# Fitting a nanobody to a DUF3850 domain-containing protein

A tyrosine on one strand of the target, a DUF3850 domain-containing protein, meets both CDR1 and CDR3 of the starting nanobody. Around it lie hydrophobic, polar and acidic side chains. All structures and binding effects described here come from calculation, and none is measured.

Target sequence: MSNTVHKKILPEYFDLVKKGIKKFELRKDEDDIQVNDFLVLDEWNGKEYTGRYVAEQVVYVLRNASQYGLMEGYCIIGFY

Starting nanobody: QVQLQESGGGLVQPGGSLRLSCAASGFTFSDTYLRWYRQAPGEEREFVAFISNGDGRTNYADSVKGRFTISRDNGKNTLYLQMNSLKPEDTAVYFCVALLSPKRESWGQGTQVTVSS

Predicted starting complex, target first:
């Protein structure tokens, strides 16, 4: 029922998510992520995982919004 | 080696309470996001509760909200689930789950909870 999706995140954006400032991710819609899934953001510095991560429960997914400038095949994943 | 060991399951009457424990080792417990899942016979695994690693955030499945409380004791490397007002539909094997980085989850073997008169 509830799935876990892992994505890499660069350190600058990781810090914003960890601080609670950045409450969304713009991603290619390749995992069919749904409200109530868990999004795990594994910090990746461009060469390796740093060992830091955050886990967020998905509360909203924006899809099919190319009329508002969201590239086709992409989604915006909202979390608290 | 990562290890998660649940305990505290058992047989209880409707309206009763149980406290589940999950003893953890082999990783930095305080850095870890933790969850409880359950699985009833013939059903898929169902999310029960989540607790964050540092900021105290918790979240619950609607079916248990107000009855179950997830907590952690980082000094004892132990995750807890306090289950109150138990119902027959809470009957399941309960699993402790650790979300680990990168791309890793660890599951305990489970503890049986049976709610029956």
């Amino acid at each position: 029922m509830s799935n876990t999706v892992h994505k890499k995140i660069l350190p600058e954006y990781f810090d914003l998510v960890k601080k609670g400032i950045k409450k969304f991710e713009l991603r290619k819609d390749e995992d069919d992520i749904q409200v109530n899934d868990f999004l795990v953001l594994d910090e990746w510095n461009g060469k390796e995982y740093t060992g830091r991560y955050v886990a967020e429960q998905v509360v909203y997914v924006l899809r099919n919004a190319s009329q508002y400038g969201l590239m086709e095949g992409y989604c915006i994943i909202g979390f608290y | 080696q990562v290890q998660l060991q649940e305990s505290g399951g058992g047989l209880v009457q409707p309206g009763g309470s149980l406290r589940l424990s999950c003893a953890a080792s082999g990783f930095t417990f305080s850095d870890t996001y933790l969850r409880w899942y359950r699985q009833a016979p013939g059903e898929e695994r169902e999310f029960v509760a989540f607790i964050s690693n540092g900021d105290g955030r918790t979240n619950y499945a609607d079916s248990v909200k107000g009855r179950f409380t997830i907590s952690r004791d980082n000094g004892k490397n132990t995750l807890y689930l306090q289950m109150n007002s138990l119902k027959p539909e809470d009957t399941a094997v309960y699993f402790c789950v650790a979300l680990l980085s990168p791309k890793r989850e660890s599951w305990g073997q489970g503890t049986q909870v049976t709610v029956s008169s």

Numbering runs sequentially along each chain, with no antibody scheme, making that target tyrosine Tyr53. Every substitution is in the binder. Each mutant is built on and compared with the working design, the best so far.

## F50Y, L99Y and K103R

Q: What do tyrosines in CDR2 and CDR3 do alongside a lysine-to-arginine swap?

A: They are predicted to be tolerated, and the working design stays as it is. Binder Tyr50 meets target Phe38 as phenylalanine does. Binder Tyr99 keeps the backbone hydrogen bond to target Tyr53, touches Val40 and adds bonds to His6 and Asp42. However, binder position 103 loses its backbone bond to target His6, and binder Glu105 its bond to target Thr4, so gains and losses may cancel.

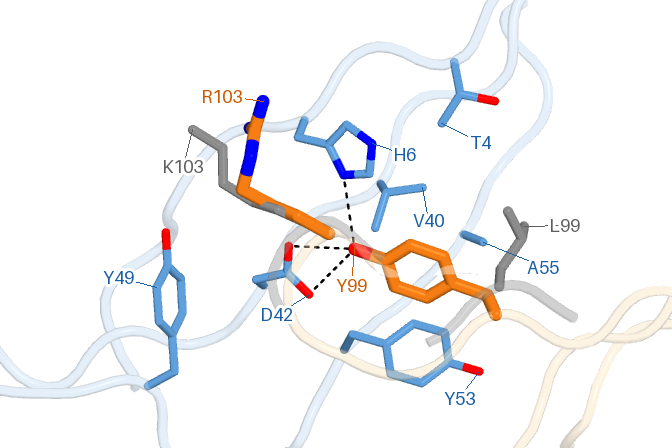
L99Y and K103R near target His6, Asp42 and Tyr53, with old side chains gray, new ones orange and target residues blue. The close-ups each come from a single predicted structure, whose polar contacts are dashed; a bond that most other predictions lack is treated as absent in the text.

## D31E and Y33F

Q: What if CDR1 lengthens an acid and drops a hydroxyl?

A: The prediction hardly moves, and neither substitution is kept. Either acid at binder position 31 only grazes target Tyr53. Binder Phe33 lies against target Tyr53, Val54 and Ala55 just as tyrosine does, suggesting that the hydroxyl is dispensable.

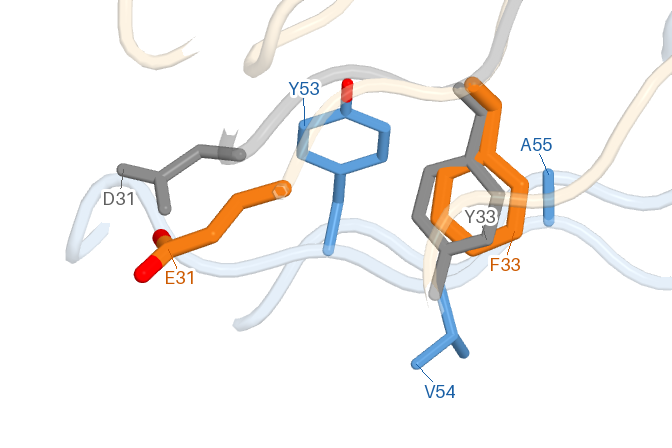
Y33F and D31E beside target Tyr53, Val54 and Ala55.

## S101R

Q: How does arginine compare with a small serine in CDR3?

A: This mutant is predicted to bind worse. Binder Ser101 hydrogen-bonds to target Asp42 and rests against Tyr53. Arginine could in principle pair with the acid, but the mutant cannot be placed reliably, perhaps because the side chain is too long for this spot.

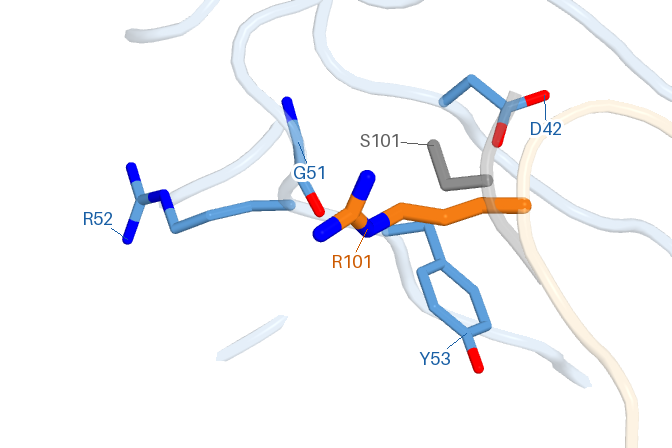
S101R with target Asp42, Gly51, Arg52 and Tyr53.

## D31V, P102Y and E105H

Q: What follows when two acids are replaced and a CDR3 proline becomes tyrosine?

A: The calculation disfavors the set. In the working design, binder Pro102 sits against target Asp42 and Tyr49, binder Glu105 bonds to target Thr4, and binder Asp31 makes little contact. The mutant's binding geometry is uncertain, though losing proline may loosen the loop.

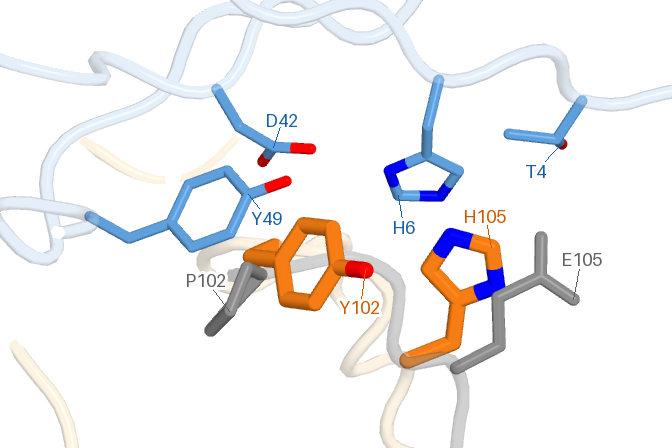
P102Y and E105H near target Thr4, His6, Asp42 and Tyr49.

## Y33I, L99Q and P102G

Q: How does isoleucine in CDR1 fare with glutamine and glycine in CDR3?

A: The modelled interface deteriorates, and the new contacts cannot be read with confidence. The binder gives up the ring covering target Tyr53 through Ala55, a hydrophobic leucine, and the rigid proline beside target Tyr49. Any of these losses could be responsible.

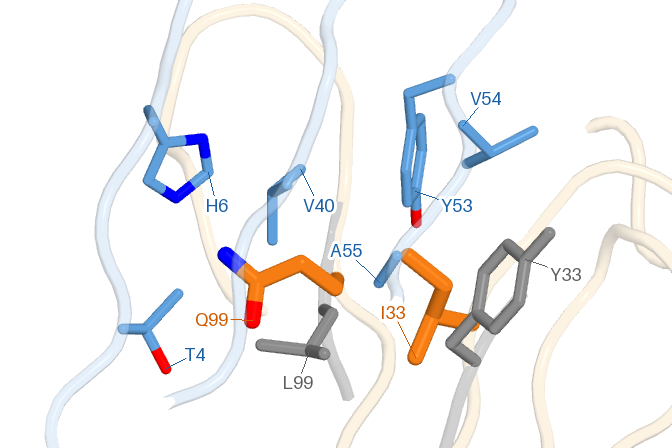
Y33I and L99Q with target Val40, Tyr53, Val54 and Ala55.

## F50W, L99F and L100V

Q: What comes of more aromatic bulk at positions 50 and 99 and a shorter side chain at 100?

A: The combination is predicted to be damaging. Beforehand, binder Phe50 touches target Phe38, the binder's Leu99 backbone bonds to target Tyr53, and binder Leu100 is peripheral. The larger rings may crowd the interface, but no dependable arrangement emerges to show it.

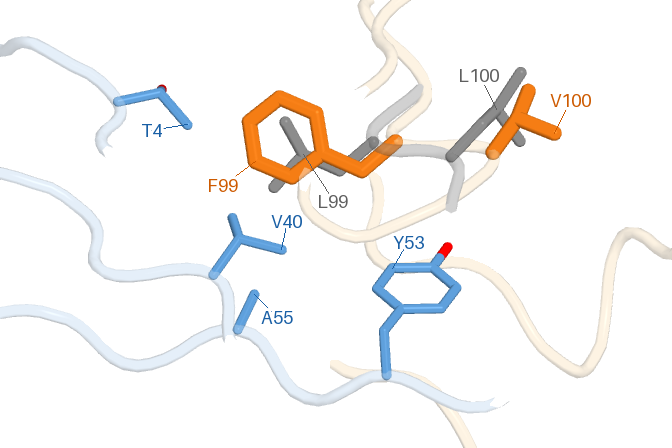
L99F and L100V near target Thr4, Val40, Tyr53 and Ala55.

## K103D

Q: What does reversing a CDR3 charge do?

A: Predicted binding is worse. Binder Lys103 leans on target His6 and bonds to it through the backbone, whereas the mutant has no well-defined placement. Aspartate is shorter and may also be repelled by nearby target Asp42.

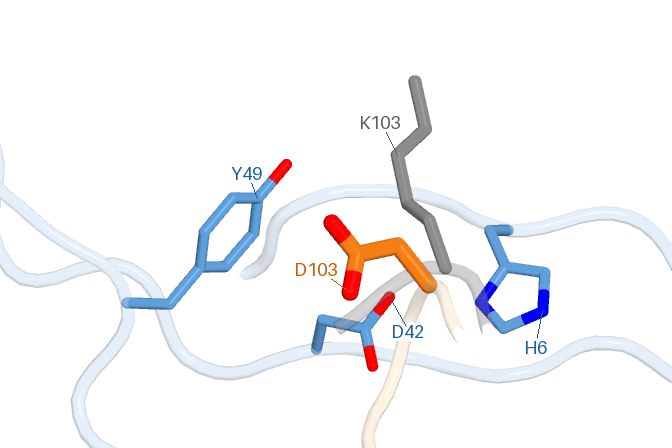
K103D beside target His6, Asp42 and Tyr49.

## S52T, L99I and R104K

Q: How do three conservative swaps across CDR2 and CDR3 play out?

A: The modelled interface improves greatly, and this mutant becomes the working design. Binder Ile99 retains the backbone bond to target Tyr53 and adds hydrophobic contact with Val40 and Ala55. In the binder framework, Phe47 now reaches target Gln57. Binder position 52 still has no steady contact, and 104 only brushes target His6. Isoleucine's branching near the backbone plausibly suits the hydrophobic patch, although no mutant isolates it.

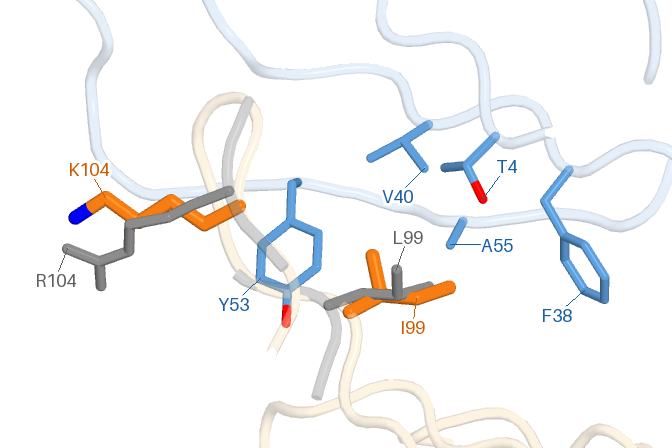
L99I and R104K with target Phe38, Val40, Tyr53 and Ala55.

## T32I, Y33G and L100Y

Q: What if CDR1 gains an isoleucine and loses its tyrosine while CDR3 acquires one?

A: The mutant is disfavored by the calculation. Binder Tyr100 settles against target Tyr53, but binder Gly33 barely reaches target Ala55, and position 32 stays marginal. The nanobody shifts, gaining CDR2 contacts with target Ala55, Glu56 and Gln57. Meanwhile binder Arg35, Ile99 and Pro102 lose contacts with target Thr4, Val40 and Asp42, respectively. A ring at 33 may help hold the binder in register.

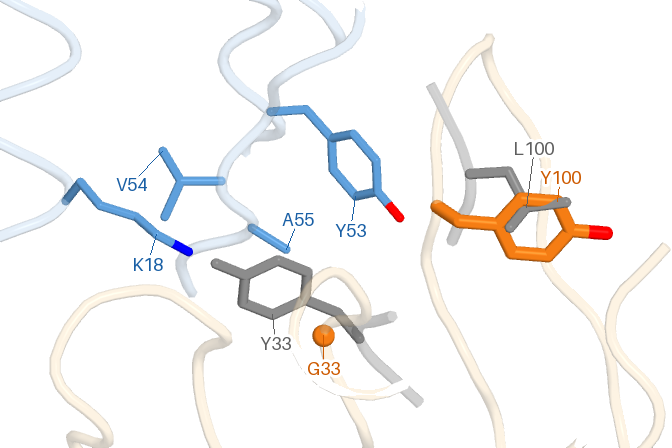
Y33G and L100Y near target Lys18, Tyr53, Val54 and Ala55.

## N53Q and R57Y

Q: What happens when CDR2 lengthens an amide and trades arginine for tyrosine?

A: Much worse binding is predicted, with no trustworthy placement. In the working design, binder Arg57 forms a salt bridge with target Glu56 and touches Tyr80, while binder Asn53 only skims target Lys18. Losing the charge pair seems the likelier cause, though the substitutions are not tested separately.

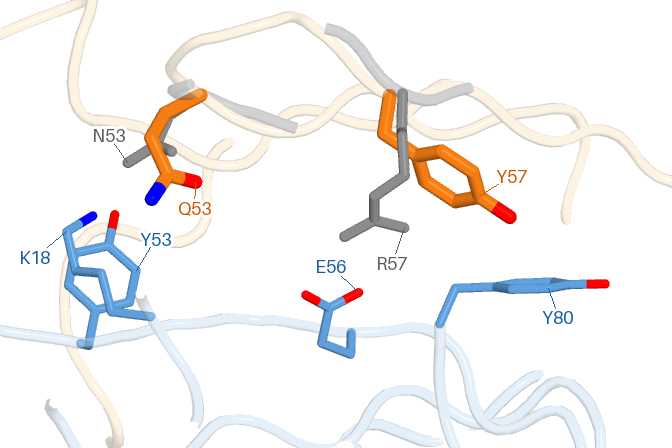
R57Y and N53Q with target Lys18, Tyr53, Glu56 and Tyr80.

## S101T

Q: What does an extra methyl group do at CDR3 position 101?

A: It is predicted to be advantageous and enters the working design. Binder Thr101 preserves serine's hydrogen bond to target Asp42 and its contact with Tyr53, and also meets target Gly51. The methyl appears to fill a small space while leaving the hydroxyl its partner.

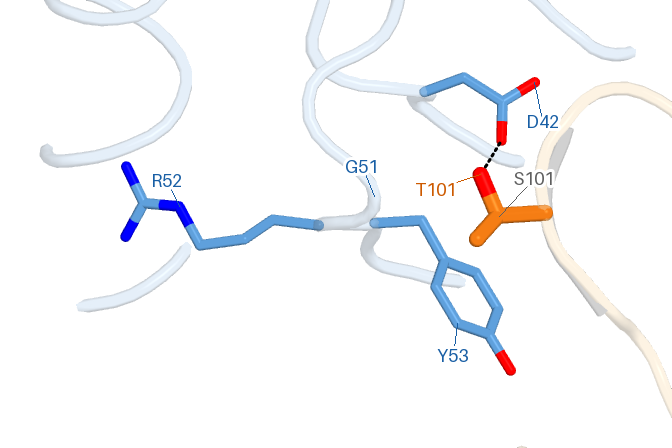
S101T with target Asp42, Gly51, Arg52 and Tyr53.

## Y33F and G54R

Q: How does phenylalanine at 33 fare when a CDR2 glycine also becomes arginine?

A: The calculation favors the pair, and both are carried forward. Where glycine has no steady contact, binder Arg54 lies along target Lys18 and Val54 and forms a salt bridge with Glu56, despite the like charge of target Lys23 nearby. Binder Phe33 exchanges target Val54 for Phe38 and gains a backbone bond to Tyr53.

Elsewhere, binder Asn53 now bonds to the backbone of target Tyr53, and binder Phe50 replaces Phe47 against target Gln57. Binder Asp31 loses a backbone bond to target Tyr53, and binder Ile99 leaves target Ala55. Since Y33F is neutral alongside D31E, arginine may drive the gain, but the backgrounds differ.

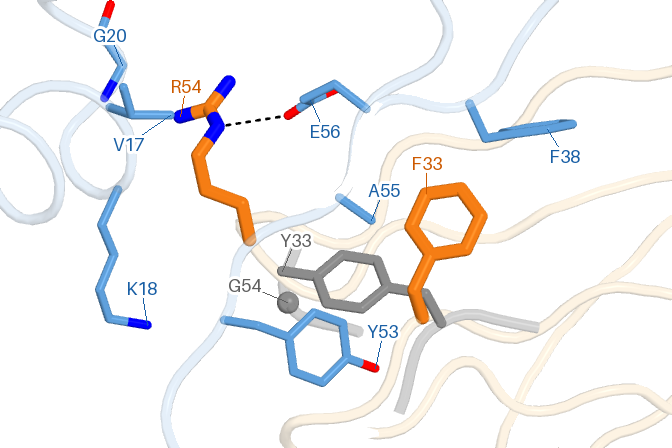
Y33F and G54R near target Lys18, Phe38, Tyr53, Ala55 and Glu56.

## F33Y, P102K and K104D

Q: What if tyrosine returns to 33 while the charges in CDR3 are rearranged?

A: The modelled interface deteriorates sharply, leaving the mutant's contacts unresolved. Tyrosine at 33 serves in earlier designs, so suspicion falls on losing the proline against target Asp42 and Tyr49, or on the new acid at 104. The hydroxyl could also fit poorly now that the ring meets target Phe38.

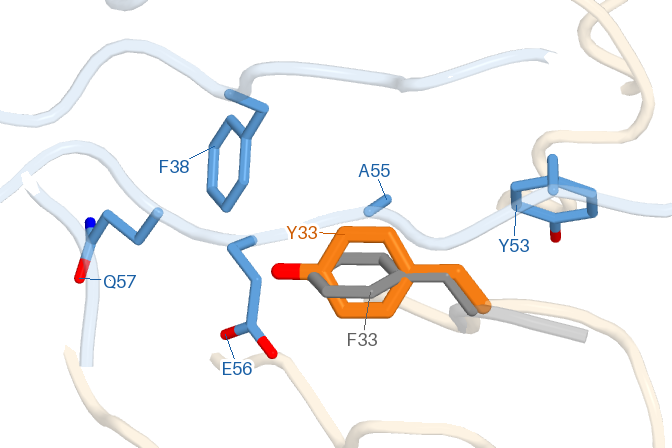
F33Y with target Phe38, Tyr53, Ala55, Glu56 and Gln57.

## K103R

Q: What does arginine at CDR3 position 103 do on its own?

A: It is predicted to be tolerated, and the working design keeps lysine. Binder Arg103 maintains the contact and backbone bond with target His6 and adds a backbone bond to Asp42. The contacts do not explain why that addition brings no clear gain.

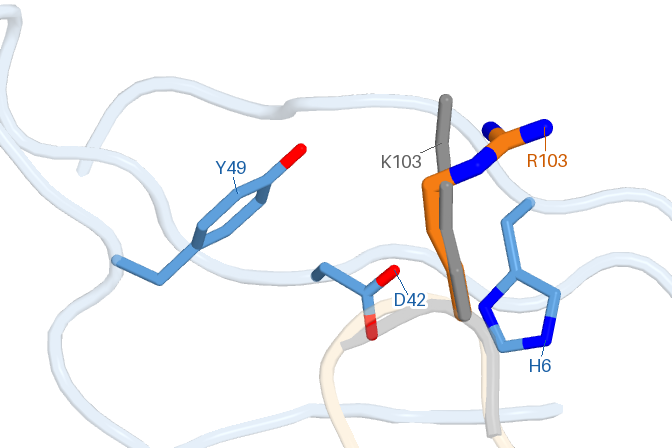
K103R beside target His6, Asp42 and Tyr49.

## F33W and T101Q

Q: How does the interface respond to larger side chains in both CDR1 and CDR3?

A: The calculation strongly disfavors them and finds no convincing fit. Binder Phe33 sits among target Phe38, Tyr53 and Ala55, and binder Thr101 reaches target Asp42 with a short side chain. Either site may lack room for its replacement.

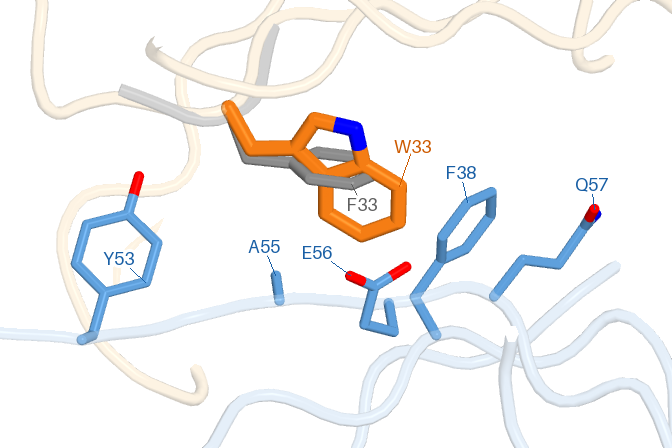
F33W near target Phe38, Tyr53 and Ala55.

## R35D, N53I and T101N

Q: What results from changing a polar residue in each CDR?

A: This mutant is predicted to bind far worse, and its orientation is unclear. All three original residues make hydrogen bonds: binder Arg35 to target Thr4, binder Asn53 to the target backbone at Tyr53 and Ala55, and binder Thr101 to target Asp42. Aspartate reverses a charge, isoleucine's side chain cannot hydrogen-bond, and asparagine alters the donor geometry, so each may contribute.

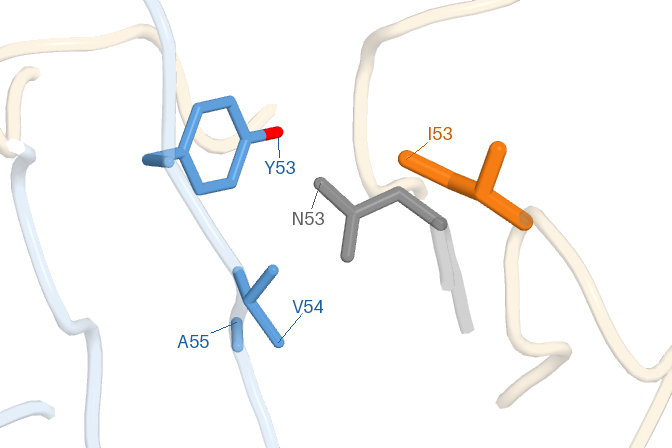
N53I beside target Tyr53, Val54 and Ala55.

## F33L and N53L

Q: What does leucine do in place of a CDR1 ring and a CDR2 amide?

A: The pair is predicted to be highly damaging. No reliable complex is available to inspect, but leucine offers neither a flat aromatic face for target Phe38 and Tyr53 nor an amide for the target backbone. Hydrophobicity alone seems insufficient at one or both positions.

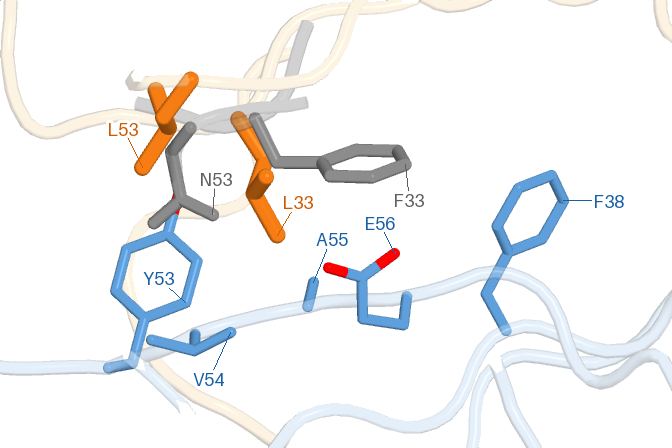
F33L and N53L with target Phe38, Tyr53, Val54 and Ala55.

## The final design and what the target wants

The best design overall carries Y33F, S52T, G54R, L99I, S101T and R104K. It is predicted to bind far better than the starting nanobody, with a confidently modelled interface.

Final sequence: QVQLQESGGGLVQPGGSLRLSCAASGFTFSDTFLRWYRQAPGEEREFVAFITNRDGRTNYADSVKGRFTISRDNGKNTLYLQMNSLKPEDTAVYFCVAILTPKKESWGQGTQVTVSS

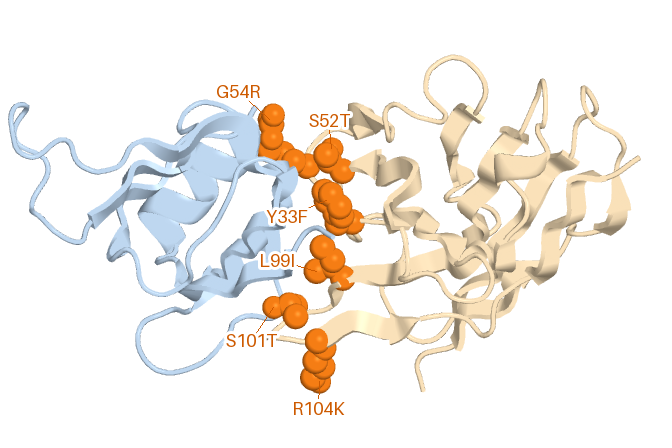
The whole final complex, with the target pale blue, the binder pale orange and side chains that differ from the start as orange spheres.

The predictions favor a binder that covers target Phe38, Val40, Tyr53 and Ala55 with well-fitted hydrophobic groups. Here these are a single aromatic ring at binder position 33, phenylalanines at 47 and 50, and isoleucine at 99.

Around that core, they favor matched polar partners. Binder Arg54 and Arg57 pair with target Glu56, binder Asn53 bonds to the target backbone, and binder Arg35 and Asn59 bond to target Thr4 and Gln57, respectively. In CDR3, the preference is for a small hydroxyl-bearing residue at 101 facing target Asp42, with threonine ahead of serine, followed by proline at 102 and lysine or arginine at 103 beside target His6.

The calculation argues directly against arginine at binder position 101 and aspartate at 103. With less certainty, because the substitutions come in groups, it also disfavors removing or enlarging the ring at 33, putting an amide at 101, and replacing binder Arg35, Asn53, Arg57 or Pro102.